Scientist: This site on a bacterial DUF3010 domain-containing protein offers a strand edge beside a greasy patch with charged residues around it. How can a minibinder satisfy backbone, nonpolar surface and charges together?

The target is: MKVCGVDLKGNEAVVSLLSLVDGMFHLPDCRVRRLTLADTSAKGLKSFQSTFAKLVADYKIDAVIIRQRQSKGKFAGSAIGFKLEAAIELIEGLNVVVMSPTDIKESLRRNPIAVPFSETGLKQFQETAFTSAYAWLMKNEYASQDSGEL

The starting binder is: MPSPEETYPFPVLRHRDRAVRRRALRGLVALVREHPELRERARRLLGYASPEDAREFWRRLDA

Predicted complex (target, then binder):
Amino acid sequence: MKVCGVDLKGNEAVVSLLSLVDGMFHLPDCRVRRLTLADTSAKGLKSFQSTFAKLVADYKIDAVIIRQRQSKGKFAGSAIGFKLEAAIELIEGLNVVVMSPTDIKESLRRNPIAVPFSETGLKQFQETAFTSAYAWLMKNEYASQDSGEL
Amino acid sequence: MPSPEETYPFPVLRHRDRAVRRRALRGLVALVREHPELRERARRLLGYASPEDAREFWRRLDA
């Protein structure tokens, strides 16, 4: 199963592709590390959505995992970030999961990332996107082996 | 300098279920057999595995 982890920062979606097959993680060779919103107009958002959909199609991404951001309070995500989130969610036929920081943390607690991030060859700014993809893949792939008891 | 088609494989090393870890290790053995240039990377990755799992990997690879 191949997924795209997404970290929405400022006017861009930071991305990291990750696949898990038979207990092996692979980092697909992908030159795209972020997609930037050109402007906040509807045309700009449609262009962003179209570019993101092309990434999904070109790499045969099965699901997109977006790290959930708070809508209010001290640590609230930006309004632009939520527009990007909606643009991704509205891509027809795309399986999009908005994963809470609590669920990410619990998944990492149950299945720690064994290798240092430096072993991935990703850029440092991609770490949150990578971690979100990893956390979801581990939860999704092995949830039934947790006896369903949580 | 990895090529555009090079991947960065790593196994599931820290799952609580031994069967999950052993399946991942068998996958890594198969990968290194197909791609012998990955043997040094496998050695590095197994440094993050339990000693028991590391011994099982080398036993299978060198058998």

Colleague: We can compare each candidate with the template, the best design so far. All structures and effects here come from comparing computed predictions, not from measurement.

Scientist: Would R44F be a step backward for this binder?

Colleague: Yes, predicted binding worsens. Arg44, in the binder's second helix, forms a salt bridge with target Glu119. Phenylalanine still rests against that glutamate but cannot pair with its charge, which probably explains the loss. Arg44 stays.

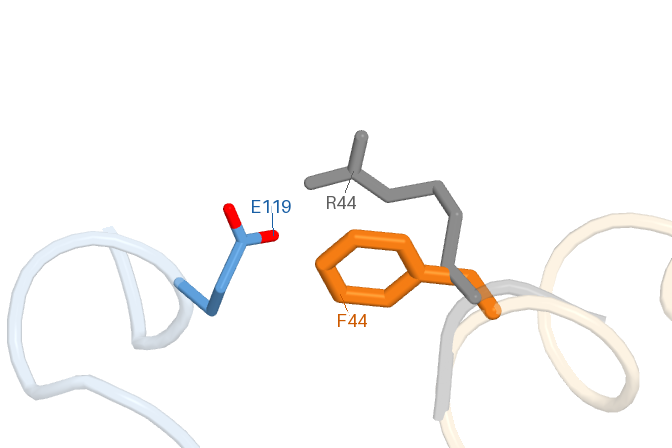
R44F beside target Glu119, with the old side chain gray, the new one orange and the target blue. Each close-up shows one of several predicted models, with close polar atoms joined by dashes; only those that persist from model to model count as bonds in the text.

Scientist: What is your verdict on E6D: a help, a hindrance, or neither?

Colleague: A predicted help, so it enters the template. The binder's loop residue Glu6 only grazes target Leu27 and Asp29, and the shorter aspartate has no lasting contact. Binder Arg23 also loses its salt bridge to target Asp22, so the contacts don't explain the gain.

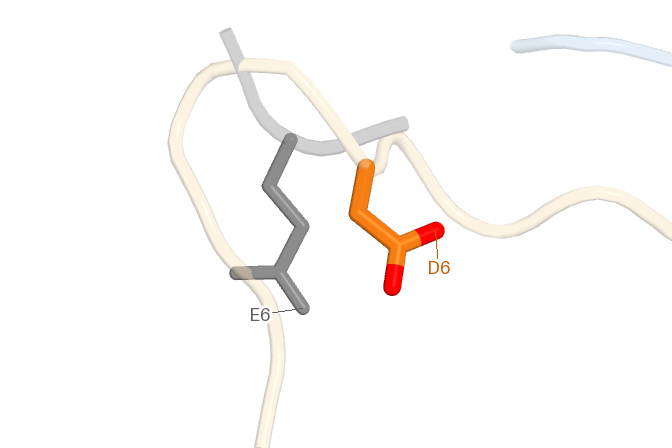
E6D, with no target residue near enough to be drawn.

Scientist: Should the R44L candidate be considered a downgrade from the template?

Colleague: Yes, a large predicted downgrade. Leucine gives up the salt bridge to target Glu119 and finds no stable partner, while binder Arg14 loses contact with target Pro112. Both nonpolar replacements fare poorly, suggesting that the charge matters here.

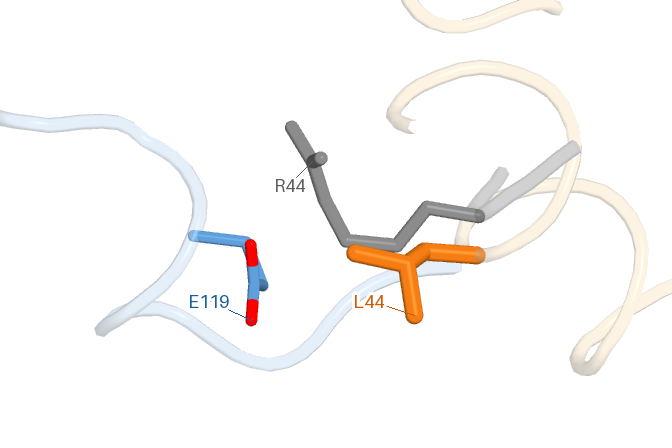
R44L with target Glu119.

Scientist: Would the binder bind better or worse after T7V?

Colleague: Much worse, by prediction. Binder Thr7, in a loop, shares a backbone hydrogen bond with target Leu27, whereas valine lies against target His26. Binder Asp6 now sits near the like charge of target Asp29, and binder Arg16 loses its salt bridge to target Asp146. Though the two side chains are similar in shape, the swap may reposition the loop.

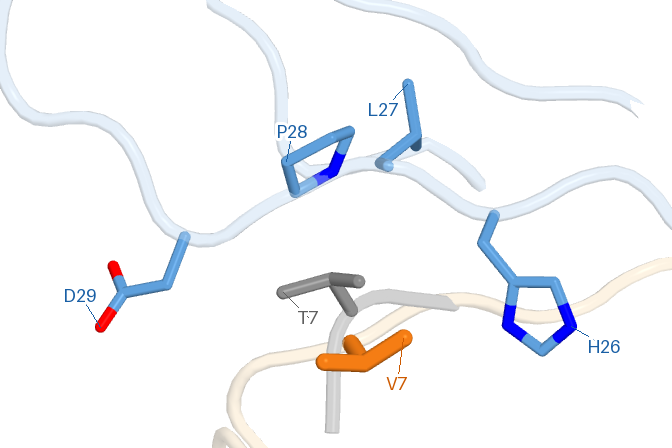
T7V with target His26, Leu27, Pro28 and Asp29.

Scientist: Would F10M be a step backward?

Colleague: Yes, modelled binding falls sharply. In the binder's strand, methionine keeps Phe10's backbone hydrogen bond to target Phe25 and its packing against target Phe25, Val115 and Phe130. Elsewhere, some polar contacts appear, while binder Arg16 loses its salt bridge. These contacts don't readily explain so large a drop.

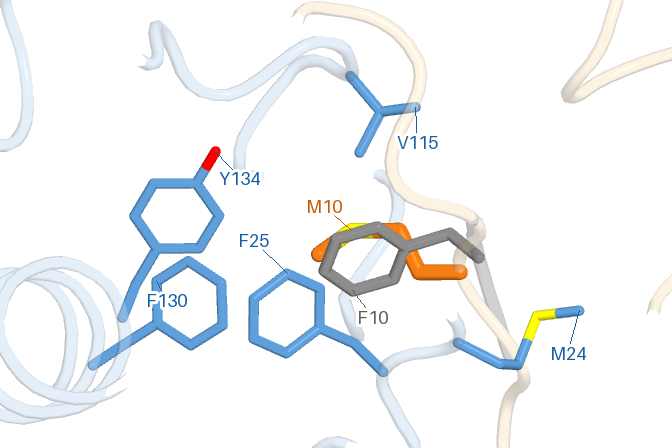
F10M among target Phe25, Val115, Phe130 and Tyr134.

Scientist: Are F10I, R16T and Y48M together a help, a hindrance, or neither?

Colleague: A severe hindrance in the prediction. In the template, Phe10 covers the greasy patch, Arg16 pairs with target Asp146, and Tyr48 hydrogen-bonds to target Glu119. The candidate cannot be placed reliably on the target, so its contacts are unknown, and no single edit can take the blame.

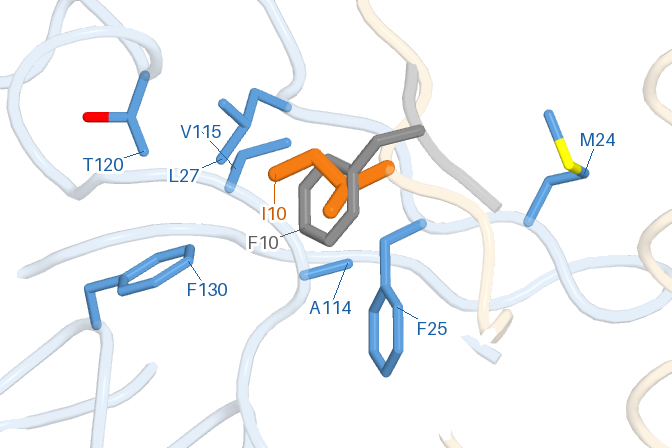
F10I with target Phe25, Leu27, Val115 and Phe130.

Scientist: Does combining A24V, L31I and L45W count as a downgrade?

Colleague: Yes, a steep computed downgrade. In the binder's first helix, position 24 still meets target Gly23 and position 31 still skims target Met24. In the second, Trp45 touches target Val115 more fully than leucine does. The edits might disturb helix packing, but the contacts show no clear cause.

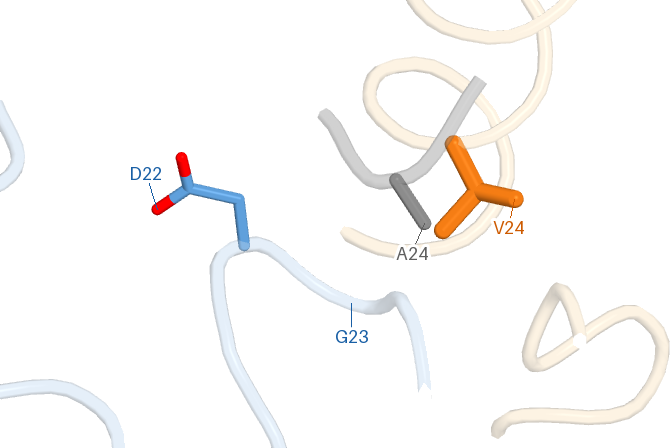
A24V beside target Asp22 and Gly23.

Scientist: Is binding better or worse after P9Y?

Colleague: Better, as modelled, and Tyr9 joins the template. Both residues lie against target His26, but neighboring binder Tyr8 gains a backbone hydrogen bond with target Leu27, packing against target Val115 and a hydrogen bond to target Glu119. Proline restricts backbone shape, so replacing it plausibly lets the strands pair more fully.

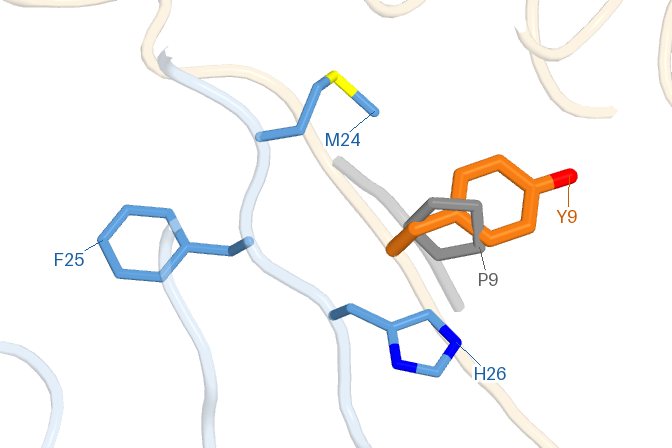
P9Y with target Met24, Phe25 and His26.

Scientist: Would E5W set the binder back?

Colleague: No, the prediction is more like standing still. Neither glutamate nor tryptophan holds a persistent target contact from this binder loop, so the large ring apparently adds nothing. The template keeps Glu5.

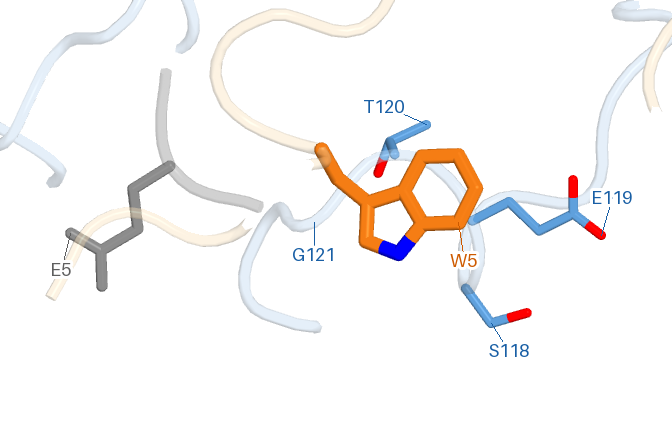
E5W, with the old binder laid onto the new pose, near target Ser118, Glu119, Thr120 and Gly121.

Scientist: Your verdict on Y48E: help, hindrance, or neither?

Colleague: A major hindrance to predicted binding. Tyr48, in the binder's second helix, covers target Val115, Pro116 and Glu119 and hydrogen-bonds to that glutamate. Glu48 merely brushes target Ala114, which binder Leu13 no longer touches. Losing the ring and bringing negative charge toward an acidic residue could both contribute.

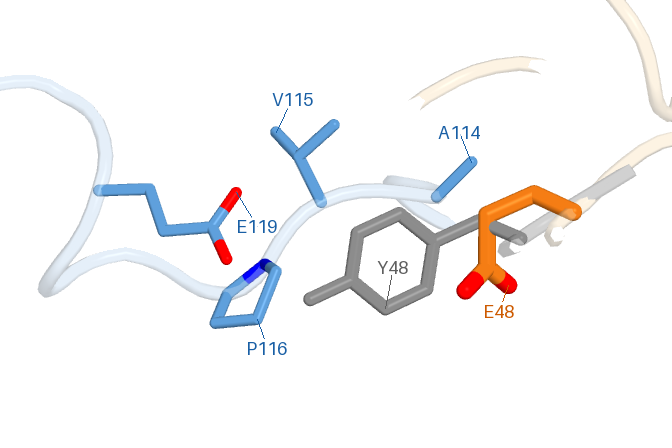
Y48E with target Ala114, Val115, Pro116 and Glu119.

Scientist: Should we consider V20Y a downgrade?

Colleague: Yes, a predicted downgrade. Val20, in the binder's first helix, sits against target Tyr142. Tyrosine instead reaches target Gly23 and Glu141, hydrogen-bonding to the latter, while binder His15 loses its hydrogen bond to target Asp146. Even with new bonds from binder Thr7 to target Leu27, the gains seem not to repay the losses.

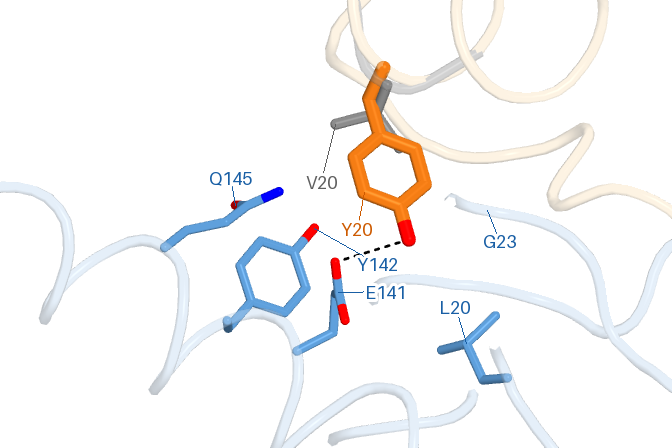
V20Y with target Gly23, Glu141 and Tyr142.

Scientist: Would it bind better or worse with F10A?

Colleague: Far worse, the prediction suggests. Binder Phe10 nestles among target Phe25, Val115, Phe130 and Tyr134, and with alanine no dependable binding arrangement emerges. A methyl group presumably cannot fill the space the ring occupies.

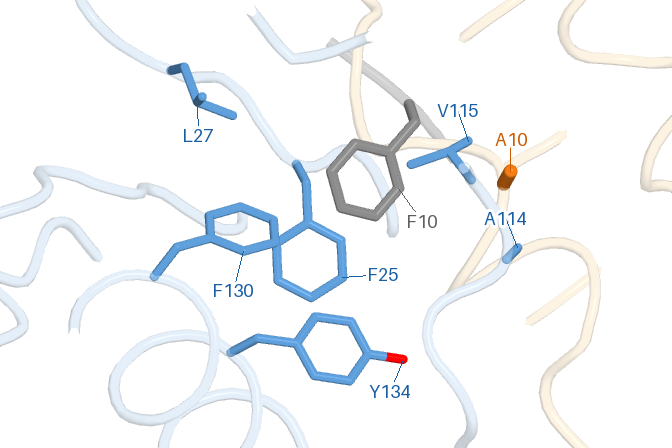
F10A, laid onto the earlier design's pose, among target Phe25, Val115, Phe130 and Tyr134.

Scientist: Is Y8F a step backward?

Colleague: Yes, binding is expected to weaken. Phenylalanine preserves the binder strand's backbone bond to target Leu27 and its packing against target Leu27, Val115, Glu119 and Thr120. The hydrogen bond to Glu119 disappears with the hydroxyl, making that the likely cost.

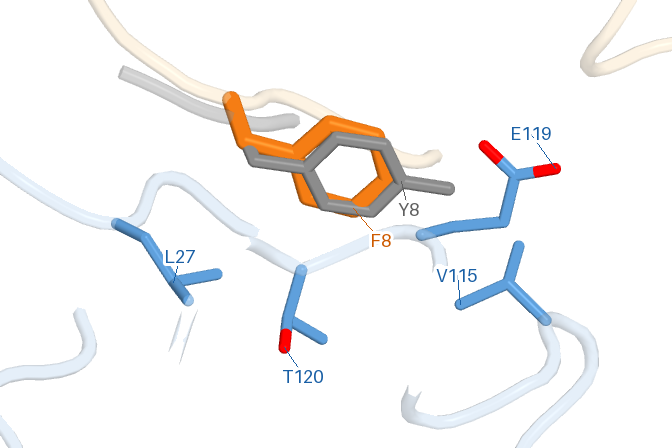
Y8F with target Leu27, Val115, Glu119 and Thr120.

Scientist: And Y8R: does it help, hinder, or neither?

Colleague: It hinders modelled binding. Arginine keeps the backbone bond and packing with target Leu27 but loses target Val115, Glu119 and Thr120. Binder Arg41, rather than the new arginine, gains a salt bridge to Glu119. A complementary charge seems a poor substitute for the ring's fit, and Tyr8 stays.

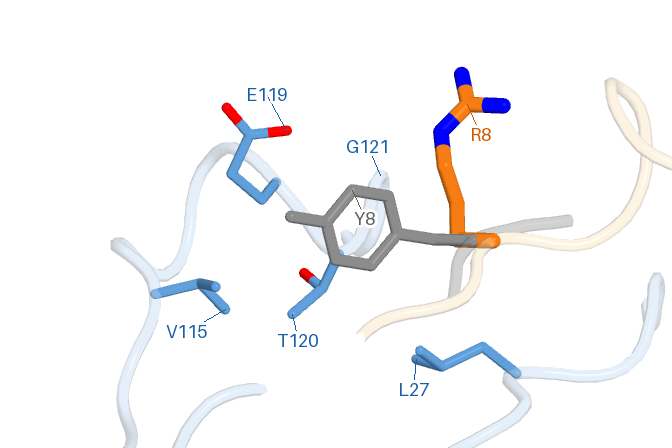
Y8R with target Leu27, Val115, Glu119 and Thr120.

Scientist: Is a candidate with M1R, R14L and G27S a downgrade from the template?

Colleague: No, a predicted upgrade, and all three edits carry forward. Binder position 1 has no settled contact either way, and Leu14 meets target Ala114 as arginine does. In the first helix, Gly27 hardly reaches target Met24, whereas serine packs against it and hydrogen-bonds to the backbone of target Asp22. Binder Phe10 also gains contact with target Leu27. Serine shows the clearest local change, but the credit cannot be separated.

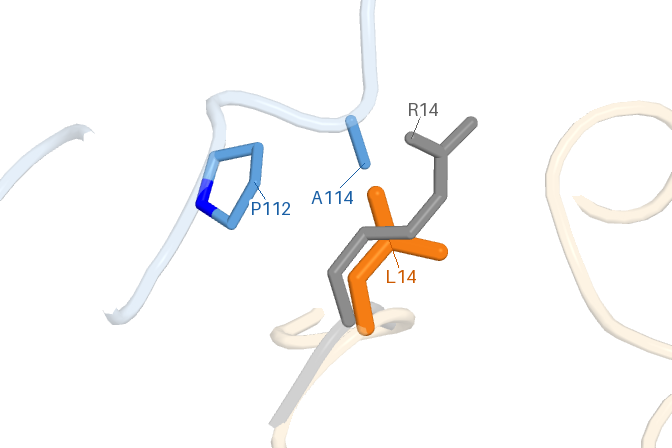
R14L beside target Pro112 and Ala114.

Scientist: Would binding be better or worse after F10Y?

Colleague: Much worse, as computed. Tyrosine keeps the backbone bond and still touches target Phe25 and Val115, but loses target Leu27, Phe130 and Tyr134. Binder Tyr48 also stops packing against target Glu119. The added hydroxyl may be hard to accommodate in this greasy space, displacing the ring.

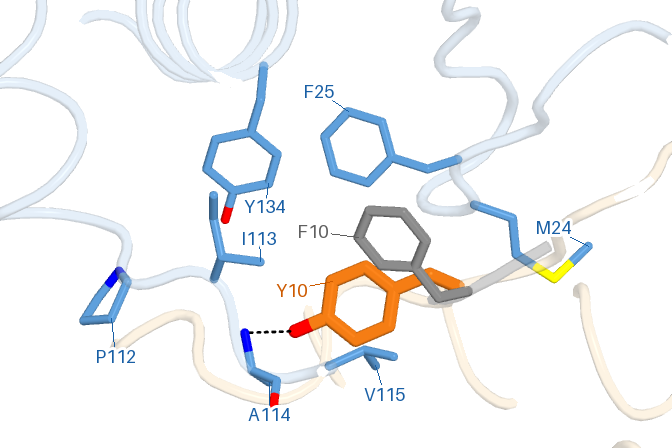
F10Y with target Phe25, Ile113, Val115 and Tyr134.

Scientist: Would F10A be a step backward on this template?

Colleague: Yes, predicted binding worsens greatly. Alanine retains the backbone bond to target Phe25, but of the ring's packing partners only target Val115 remains. Binder Thr7 and Tyr48 lose some packing too. Strand pairing apparently cannot make up for the missing side chain.

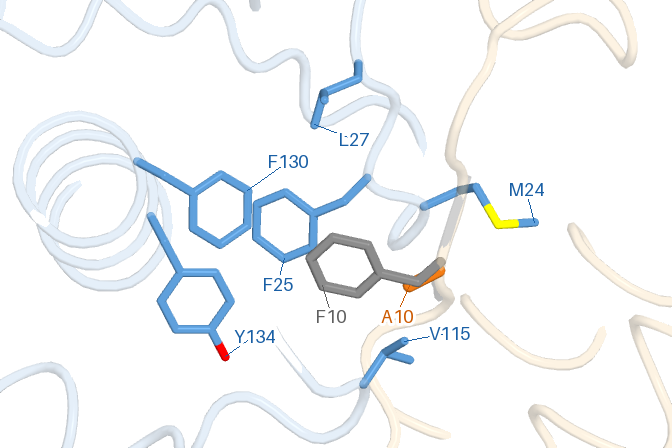
F10A with target Phe25, Leu27, Val115, Phe130 and Tyr134.

Scientist: How do you judge F10M on this template: help, hindrance, or neither?

Colleague: Neither, really, in the prediction, so Phe10 stays. Methionine keeps the backbone bond and packing with target Phe25, Val115 and Tyr134, trading target Leu27 and Phe130 for Ile113. Its flexible nonpolar chain may fit adequately here. Given its large predicted cost on an earlier template, tolerance seems to depend on the surrounding sequence.

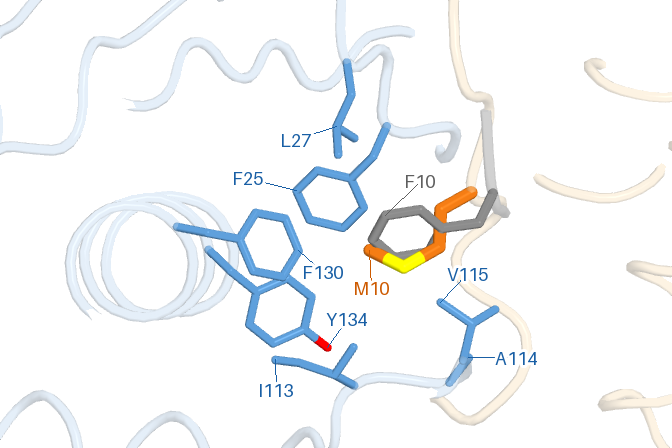
F10M with target Phe25, Ile113, Val115 and Tyr134.

Scientist: Which design comes out best overall?

Colleague: The one carrying M1R, E6D, P9Y, R14L and G27S. It is predicted to bind far better than the start, with a confidently modelled interface.

Its sequence is: RPSPEDTYYFPVLLHRDRAVRRRALRSLVALVREHPELRERARRLLGYASPEDAREFWRRLDA

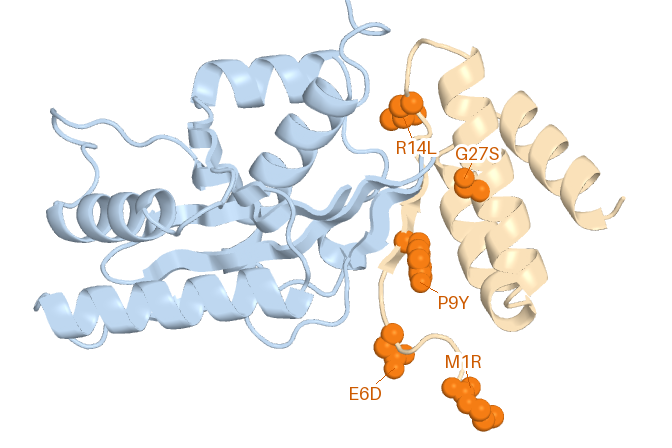
The final complex, with the target pale blue, the binder pale orange and side chains that differ from the start as orange spheres.

Scientist: What does this target want from a binder?

Colleague: The predictions favor an extended segment whose backbone, at binder positions 8, 10 and 12, pairs with target Leu27, Phe25 and Gly23. Within it, they favor phenylalanine at 10 to fill the greasy patch, tyrosine at 8, and tyrosine over proline at 9.

Around that core, the binder's Tyr48 covers target Val115 and Pro116 and bonds to target Glu119, while its compact Val20 suits target Tyr142. Binder Ser27 adds a hydrogen bond, though it is favored only as part of a group. The predictions also prefer binder Asp6, Thr7 and Arg44, although Asp6 and Arg44 show no steady contact in the final complex.

They argue against shrinking binder position 10 or adding a hydroxyl there, and tolerate methionine only in some settings. They also disfavor valine at 7, phenylalanine or arginine at 8, a bulky ring at 20, nonpolar residues at 44 and an acid at 48.